# Reading a minibinder's interface with a Micrococcales DNA-binding protein

The target is a DNA-binding protein from Micrococcales, or possibly one domain of it: MWREAVGHELRGERTTQARTLADVARRAGVSTQYLSEIERGRKEPSSEVLEAVGSALSLTLLDLTSRVSGALARGAGDGARLLAA

The starting design is a 93-residue minibinder: HNLHLSNADIYYIESGAGFFVDVVQMLARQGFGVEDLQKYSEELLEKLARKDPELFKEVIKLAEEIANAEGDEEKQEKLLKELIKKLKELKAQ

Predicted complex (target, then binder):
């Protein structure tokens, strides 16, 4: 699902940057619990919240959507198949 | 137990268990000894929370306080001791 893929990409980037939930949440203006819920795919953030969290990680919305689309395509498993978002 | 859990209670328990695990990972990266916390999988926490949702809310409140105290290692250590104590109470239910 898109929500789960977005959360996974955000957690992956935060981990790559060695940043904590608390630091990213503070910079994005959300609670630590809410960021955790987003990363685990339990909440679908508004575009404004998504942009704020992405910006805290130095990701544009375009960067994030490209990563998520690529991850979904790789998860398809059979190569040539295209999944419409 | 004769407790009836609402859908909102179930969401809180599942989200809280996940958040707890995230806080434990954060503490481990900061160099805290987390052996006493790593015993609590998401599944175990959810099971314990269903038996005593109010005590579980106290556990999650402590976890949030620890996360919000990042940068104050002394405060985090004090809260961690409280968290371990509260978890033992929850497990004893």
């Amino acid at each position: 699902m898109w929500r789960e893929a977005v959360g996974h990409e955000l957690r992956g980037e935060r981990t790559t940057q060695a940043r904590t939930l608390a630091d990213v949440a503070r910079r994005a203006g959300v609670s630590t619990q809410y960021l955790s819920e987003i990363e685990r795919g339990r909440k679908e953030p508004s575009s404004e919240v998504l942009e704020a969290v992405g910006s805290a990680l130095s990701l544009t919305l375009l960067d994030l959507t490209s990563r998520v689309s690529g991850a979904l395509a790789r998860g398809a498993g059979d190569g040539a198949r295209l999944l419409a978002a | 137990h004769n407790l009836h859990l609402s859908n909102a209670d179930i969401y809180y328990i599942e989200s809280g268990a996940g958040f707890f695990v995230d806080v434990v990972q954060m503490l481990a990266r900061q160099g805290f000894g987390v052996e006493d916390l790593q015993k609590y999988s998401e599944e175990l926490l959810e099971k314990l929370a269903r038996k005593d949702p109010e005590l579980f809310k106290e556990v999650i409140k402590l976890a949030e306080e620890i996360a919000n105290a990042e940068g104050d290692e002394e405060k985090q250590e004090k809260l961690l001791k409280e968290l371990i104590k509260k978890l033992k109470e929850l497990k004893a239910q």

The target's site combines arginines (Arg11, Arg14, Arg40, Arg42), a stretch from Thr20 to Asp23, and a helical face bearing Thr32, Gln33, Ser36 and Glu37. The binder meets it mainly through helix 1.

All structures and outcomes here come from a predictive model, with nothing measured experimentally. Each variant applies its substitutions to the incumbent, the best binder so far, and is compared with it.

## Helix 1 and its surroundings

How does Phe19Met + Ile60Arg + Glu64Thr fare?

Result: The calculation disfavors it and finds no reliable bound arrangement. The incumbent's Phe19 rests against target Thr32 and Gln33, while its Ile60 and Glu64 only graze that face. Losing the ring may matter, but is not tested alone.

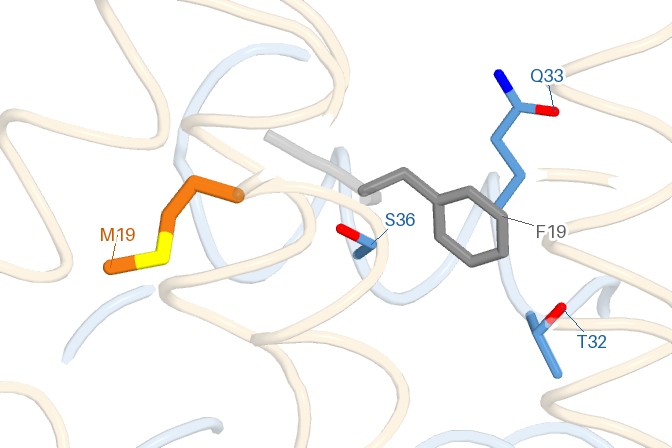
Phe19Met overlaid on the incumbent's pose near target Thr32, Gln33 and Ser36, with the old side chain gray, the new one orange and target residues blue. Throughout, dashed lines are the polar contacts of just the one model drawn; the text follows the consensus of the predictions, so the two can differ.

What follows from Leu3Ile + Ala67Val + Leu80Ile?

Result: It scores below the incumbent, with uncertain placement. Binder Ala67 only skims target Ala22 and Thr32, and neither leucine has a lasting target contact, so the contacts leave this unexplained.

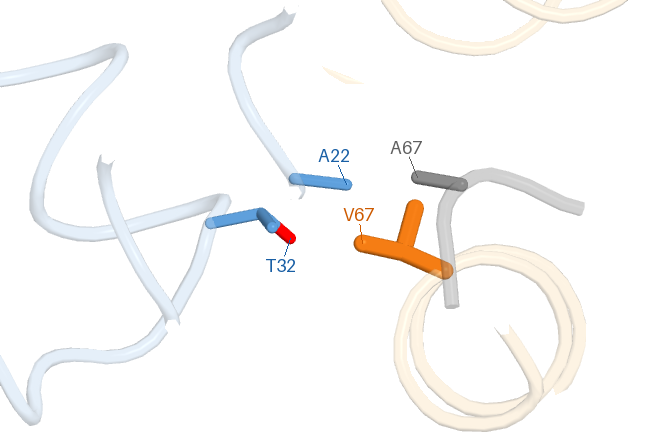
Ala67Val beside target Ala22 and Thr32.

What does Asp22Glu + Arg29Asp + Asn68Arg do?

Result: Predicted binding is reduced, and no dependable complex emerges. Binder Asp22 forms salt bridges with target Arg11 and Arg40, hydrogen-bonds to Ser36 and packs against Leu21. Glutamate's extra length may upset that network, though the changes to binder Arg29, near target Arg14, and Asn68, grazing target Thr32, could also contribute.

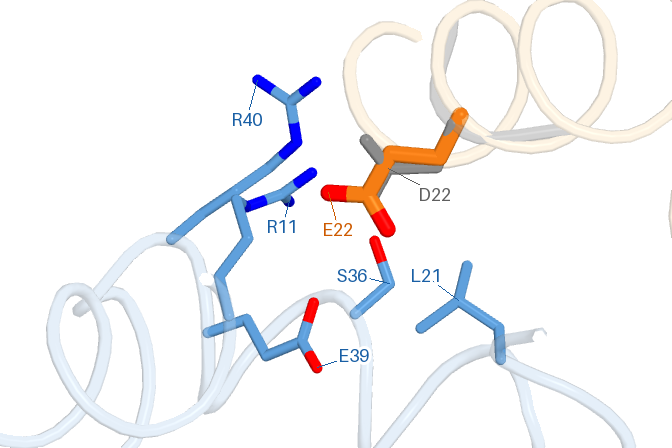
Asp22Glu overlaid on the incumbent's pose among target Arg11, Leu21, Ser36 and Arg40.

How does Ser15Trp + Asp22Gln + Gln25Glu compare?

Result: It is disfavored by the calculation, which cannot place it confidently. A bulky ring replaces the binder serine that hydrogen-bonds to target Glu37, and binder position 22 loses its charge. Either could hurt; binder Gln25 merely brushes target Arg11.

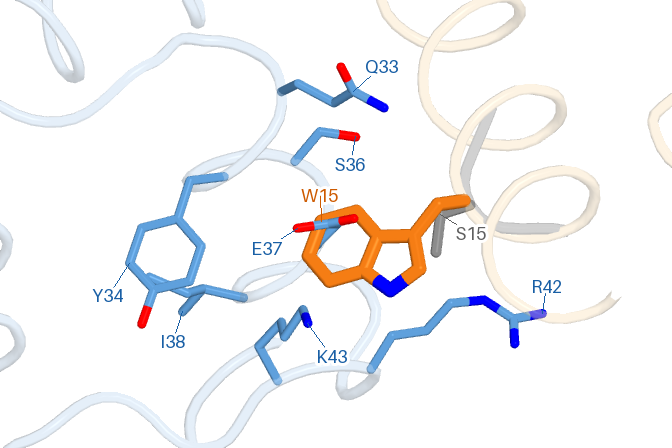
Ser15Trp overlaid on the incumbent's pose near target Glu37, Arg42 and Lys43.

What is the effect of Gly18Asp + Phe19Asn + Val21Tyr?

Result: The variant is expected to reduce affinity, and its docking is unresolved. The backbone of binder Gly18 hydrogen-bonds to target Arg40, a close approach that a side chain might obstruct. The binder also loses its Phe19 ring and gains bulk at Val21, on the edge of target Arg40.

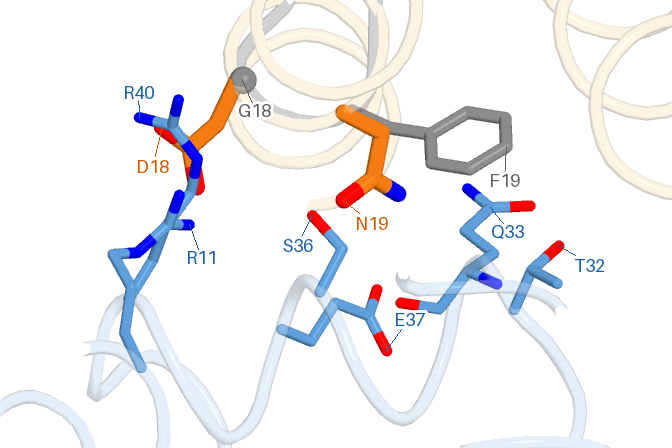
Phe19Asn and Gly18Asp overlaid on the incumbent's pose near target Thr32, Gln33 and Arg40.

What about Gly16Ala alone?

Result: It scores below the incumbent and yields no trustworthy pose. Binder Gly16 hardly reaches target Gln33, so the contacts offer no clear reason.

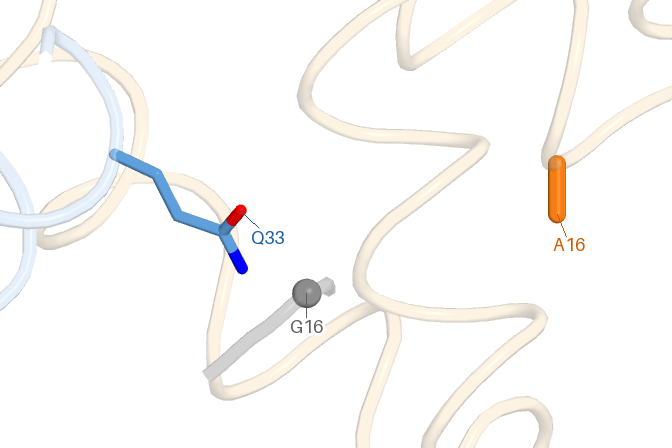
Gly16Ala overlaid on the incumbent's pose beside target Gln33.

And Asp22Asn alone?

Result: Predicted binding is reduced, again without a reliable complex. Asparagine is about aspartate's size but cannot form salt bridges, which suggests that the binder needs negative charge between target Arg11 and Arg40.

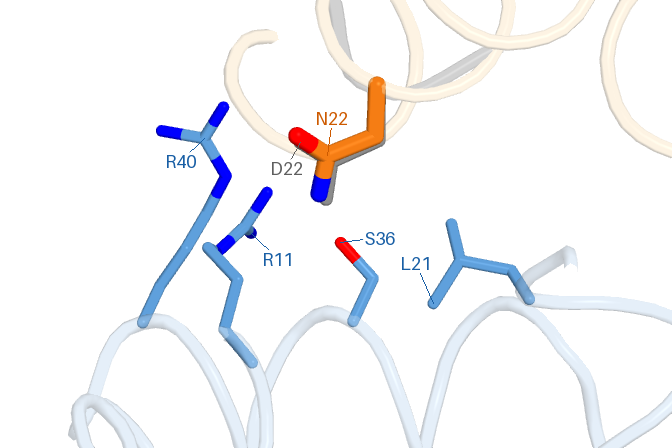
Asp22Asn overlaid on the incumbent's pose among target Arg11, Leu21, Ser36 and Arg40.

## Around target Arg14 and Thr20

Where does Gly16Ala + Met26Asp + Gly33Asp stand?

Result: It is strongly favored by the calculation and becomes the incumbent. Binder Met26 simply packed against target Thr20. Asp26 keeps that contact, adding a salt bridge to target Arg14 and a hydrogen bond to the Leu21 backbone, while binder Gln30 now meets Thr20 too.

Binder Ala16 still only grazes target Gln33, and binder Asp33 has no stable partner. Asp26 is thus the likeliest contributor, though it is not isolated. Gly16Ala, disfavored alone, is carried forward with the others.

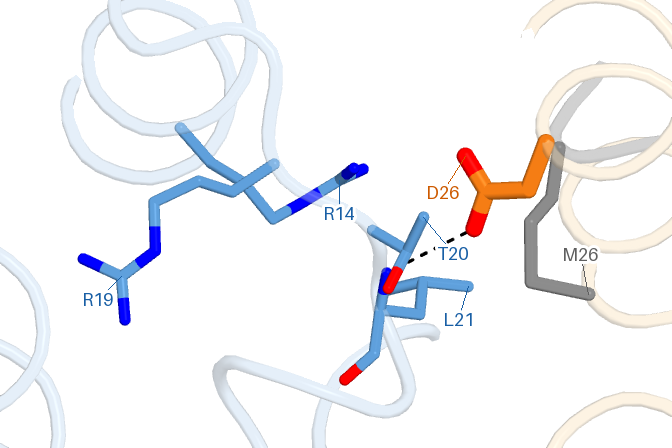
Met26Asp with target Arg14, Thr20 and Leu21.

How does the loop substitution Glu70Lys fare?

Result: It scores far below the incumbent. Binder Lys70 still packs against target Thr20 and gains a salt bridge to Asp23, but loses glutamate's hydrogen bond to Thr20. Binder Asp22 also ends up near the like-charged target Glu39. The lost bond, or added positive charge facing an arginine-rich site, may outweigh the new pairing.

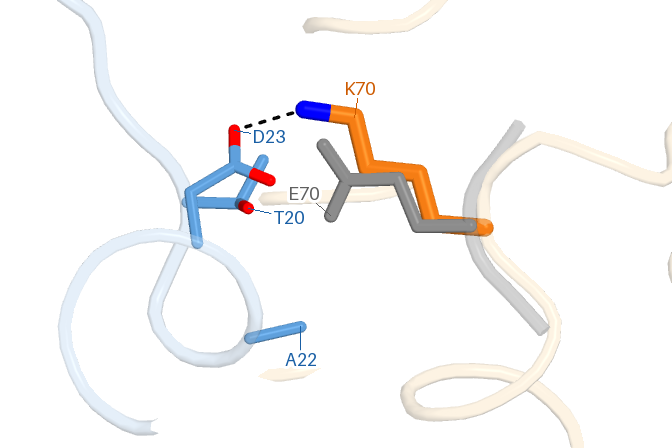
Glu70Lys with target Thr20, Ala22 and Asp23.

What does Tyr12Phe + Asp26Glu + Gln30Asn do?

Result: Predicted binding is sharply reduced, with no convincing pose. Lengthening binder Asp26 could misalign its bonds to target Arg14 and Leu21, and shortening binder Gln30 could withdraw it from Thr20. Binder Tyr12 has only marginal contact with target Gln33.

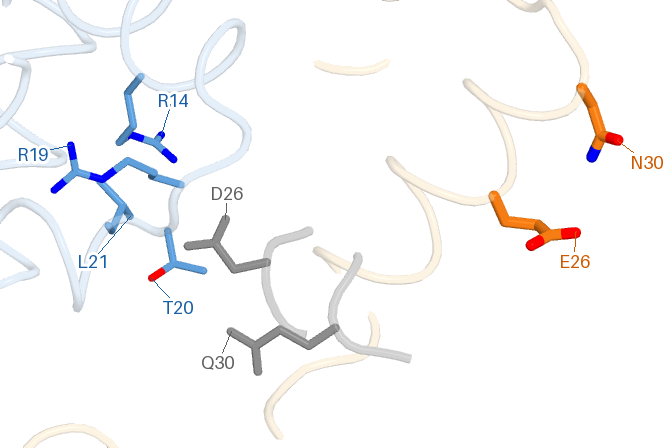
Asp26Glu and Gln30Asn overlaid on the incumbent's pose near target Arg14, Thr20 and Leu21.

## Target Glu37 to Lys43 and the binder's outer positions

How does Ser15Lys + Gly18Glu + Glu70Gln compare?

Result: The calculation strongly disfavors it and cannot settle its placement. Long side chains replace binder Ser15, against target Glu37, and Gly18, against target Arg40. Crowding may defeat these seemingly complementary charges, although binder position 70 also loses its charge beside target Thr20.

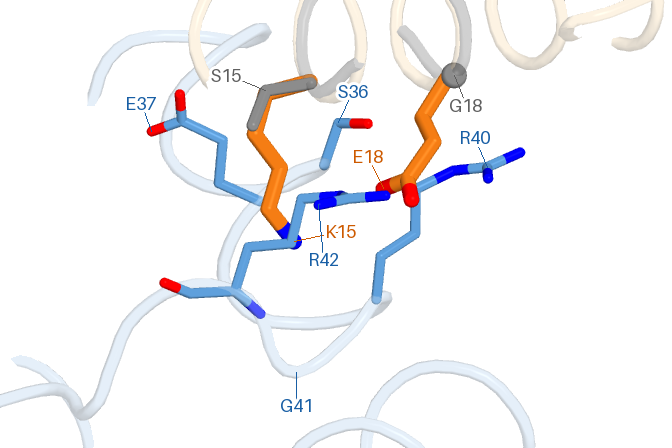
Ser15Lys and Gly18Glu overlaid on the incumbent's pose near target Glu37, Arg40 and Arg42.

What follows from Lys47Glu?

Result: Predicted binding is improved, and this variant is the new incumbent. Neither side chain at this helix 3 position holds a target contact, so contacts do not explain the gain. A more negative binder might suit the arginine-rich site.

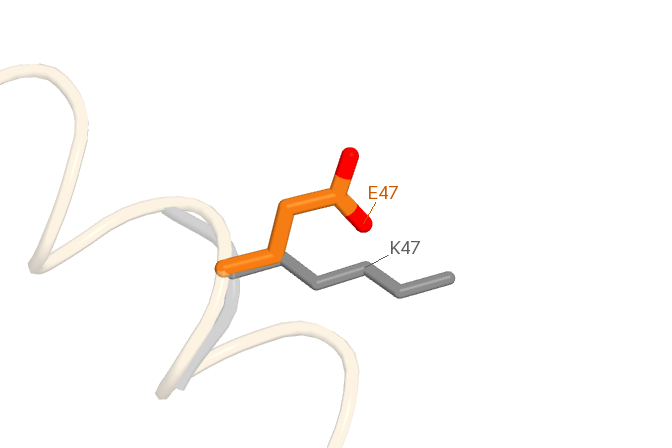
Lys47Glu, with no target residue close enough to be drawn.

What is the effect of Glu14Phe + Asp22Glu + Glu70Arg?

Result: It is expected to reduce affinity greatly, and its bound position is uncertain. The binder loses the Glu14 carboxylate that pairs with target Arg42, lengthens Asp22 between target Arg11 and Arg40, and reverses the charge beside target Thr20. Their separate costs are unknown.

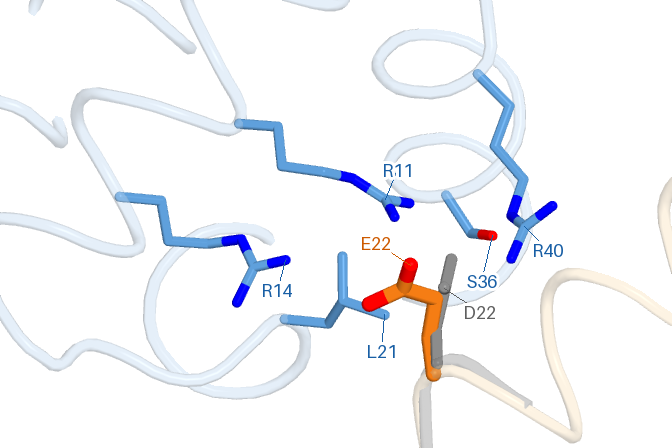
Asp22Glu overlaid on the incumbent's pose among target Arg11, Leu21, Ser36 and Arg40.

What about Ser15Arg alone?

Result: It scores below the incumbent. Binder Arg15 keeps serine's packing on target Glu37, adds a salt bridge to it, and packs against Arg42, hydrogen-bonding to its backbone. However, it sits near the positive target Lys43, and binder Tyr11 loses its own bond to the Arg42 backbone. Repulsion and displacement plausibly outweigh the gains.

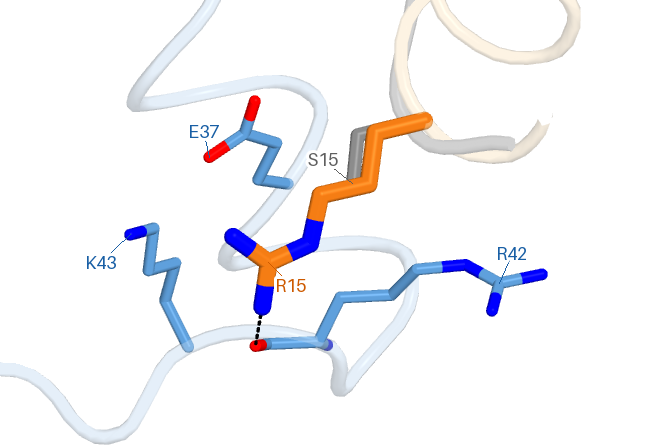
Ser15Arg with target Glu37, Arg42 and Lys43.

## From target Thr32 to the arginine cluster

How does Phe19Tyr + Leu44Glu + Pro53Leu fare?

Result: It is favored by the calculation and takes over as incumbent. Binder Tyr19 retains phenylalanine's packing against target Thr32, Gln33 and Ser36, reaches Leu21, and hydrogen-bonds to Thr32. A hydroxyl-bearing ring seems suited to this partly polar surface, but the two accompanying substitutions, though without steady target contacts, may share the credit. The gain comes despite binder Asp22 lying near target Glu39.

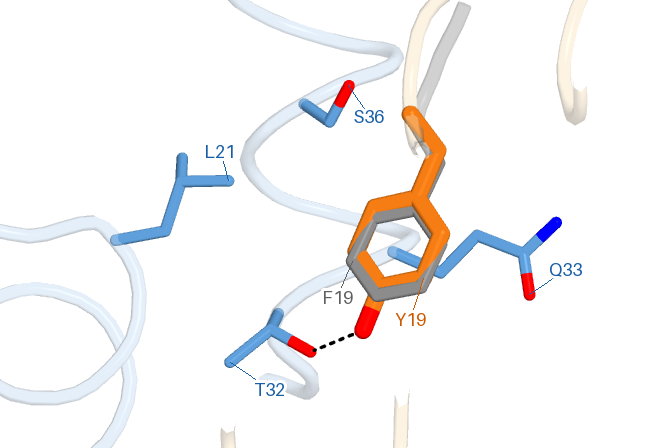
Phe19Tyr with target Leu21, Thr32, Gln33 and Ser36.

Where does Tyr12Leu + Arg29Trp + Ala67His stand?

Result: It scores far below the incumbent. Binder Trp29 removes a like-charge approach to target Arg14 and extends packing from Ala18 to Arg19 and Thr20. Binder His67 packs against target Ala22 and Thr32, hydrogen-bonding to the latter, while binder Leu12 loses tyrosine's faint touch on Gln33.

Binder Asp26 gains contacts with target Leu21 and Ala22, and binder Glu70 pairs with target Arg26. Yet three binder-to-target links vanish: Asp26 to Arg14, Ser15 to Arg42 and Gln30 to Thr20. The added bulk may shift the binder away from more valuable interactions.

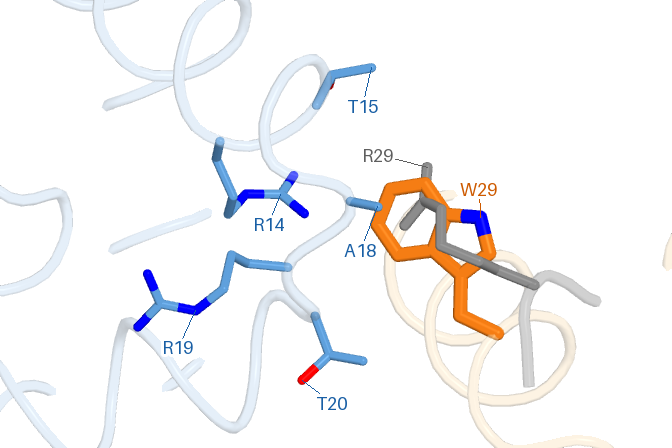
Arg29Trp with target Arg14, Ala18, Arg19 and Thr20.

What does Asp22Val + Asp26Glu + Gln30Met do?

Result: Predicted binding is greatly reduced, and no credible complex forms in the model. Valine cannot supply the binder's salt bridges to target Arg11 and Arg40, and both helix 1 residues packing against target Thr20 change as well. The loss is consistent with a need for both aspartates, without isolating either.

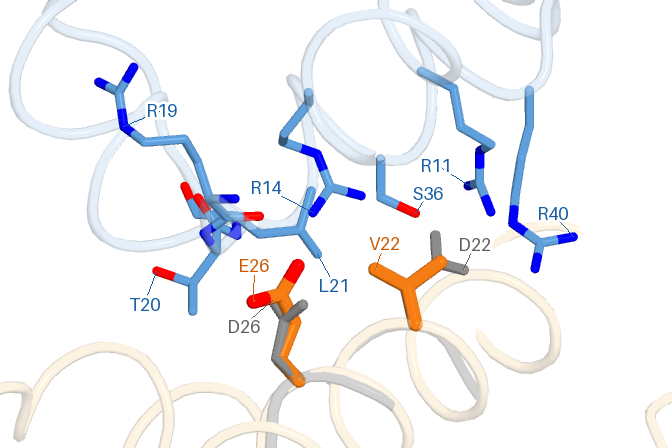
Asp22Val and Asp26Glu overlaid on the incumbent's pose near target Arg11, Arg14, Thr20 and Arg40.

## What the target asks of a binder

The best design carries Gly16Ala + Phe19Tyr + Met26Asp + Gly33Asp + Leu44Glu + Lys47Glu + Pro53Leu. It scores far above the start, with a confidently modelled interface.

Its sequence is: HNLHLSNADIYYIESAAGYFVDVVQDLARQGFDVEDLQKYSEEELEELARKDLELFKEVIKLAEEIANAEGDEEKQEKLLKELIKKLKELKAQ

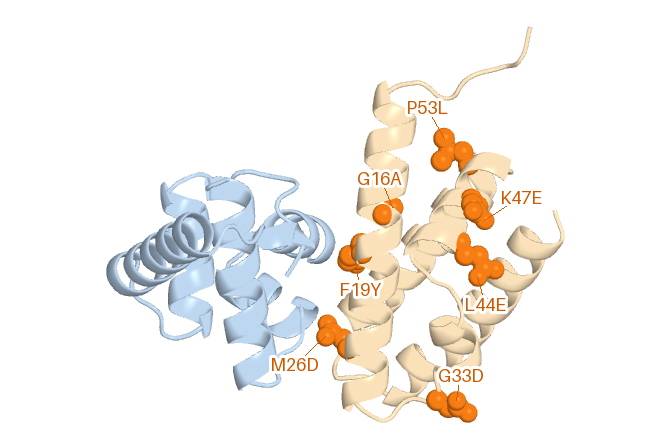
The final complex, with the target pale blue, the binder pale orange and side chains that differ from the start as orange spheres.

The predictions favor binder carboxylates facing the target's arginines: Asp22 for Arg11 and Arg40, and Asp26 for Arg14, supported by binder Glu14 at target Arg42 and binder Glu42 at target Arg40. Every variant replacing either aspartate is disfavored, even with glutamate, though only Asp22Asn is tested alone.

They also favor an aromatic ring at binder position 19, with tyrosine bonding to target Thr32, and small residues at binder positions 15 and 18, where target Glu37 and Arg40 come close. Binder Tyr11 holds the target Arg42 backbone, while binder Gln30 and Glu70 meet target Thr20, the glutamate through a hydrogen bond.

The calculations argue against neutralizing binder Asp22, placing positive charge at binder positions 15 or 70, and adding bulk that trades away established contacts. A new salt bridge alone does not ensure better predicted binding.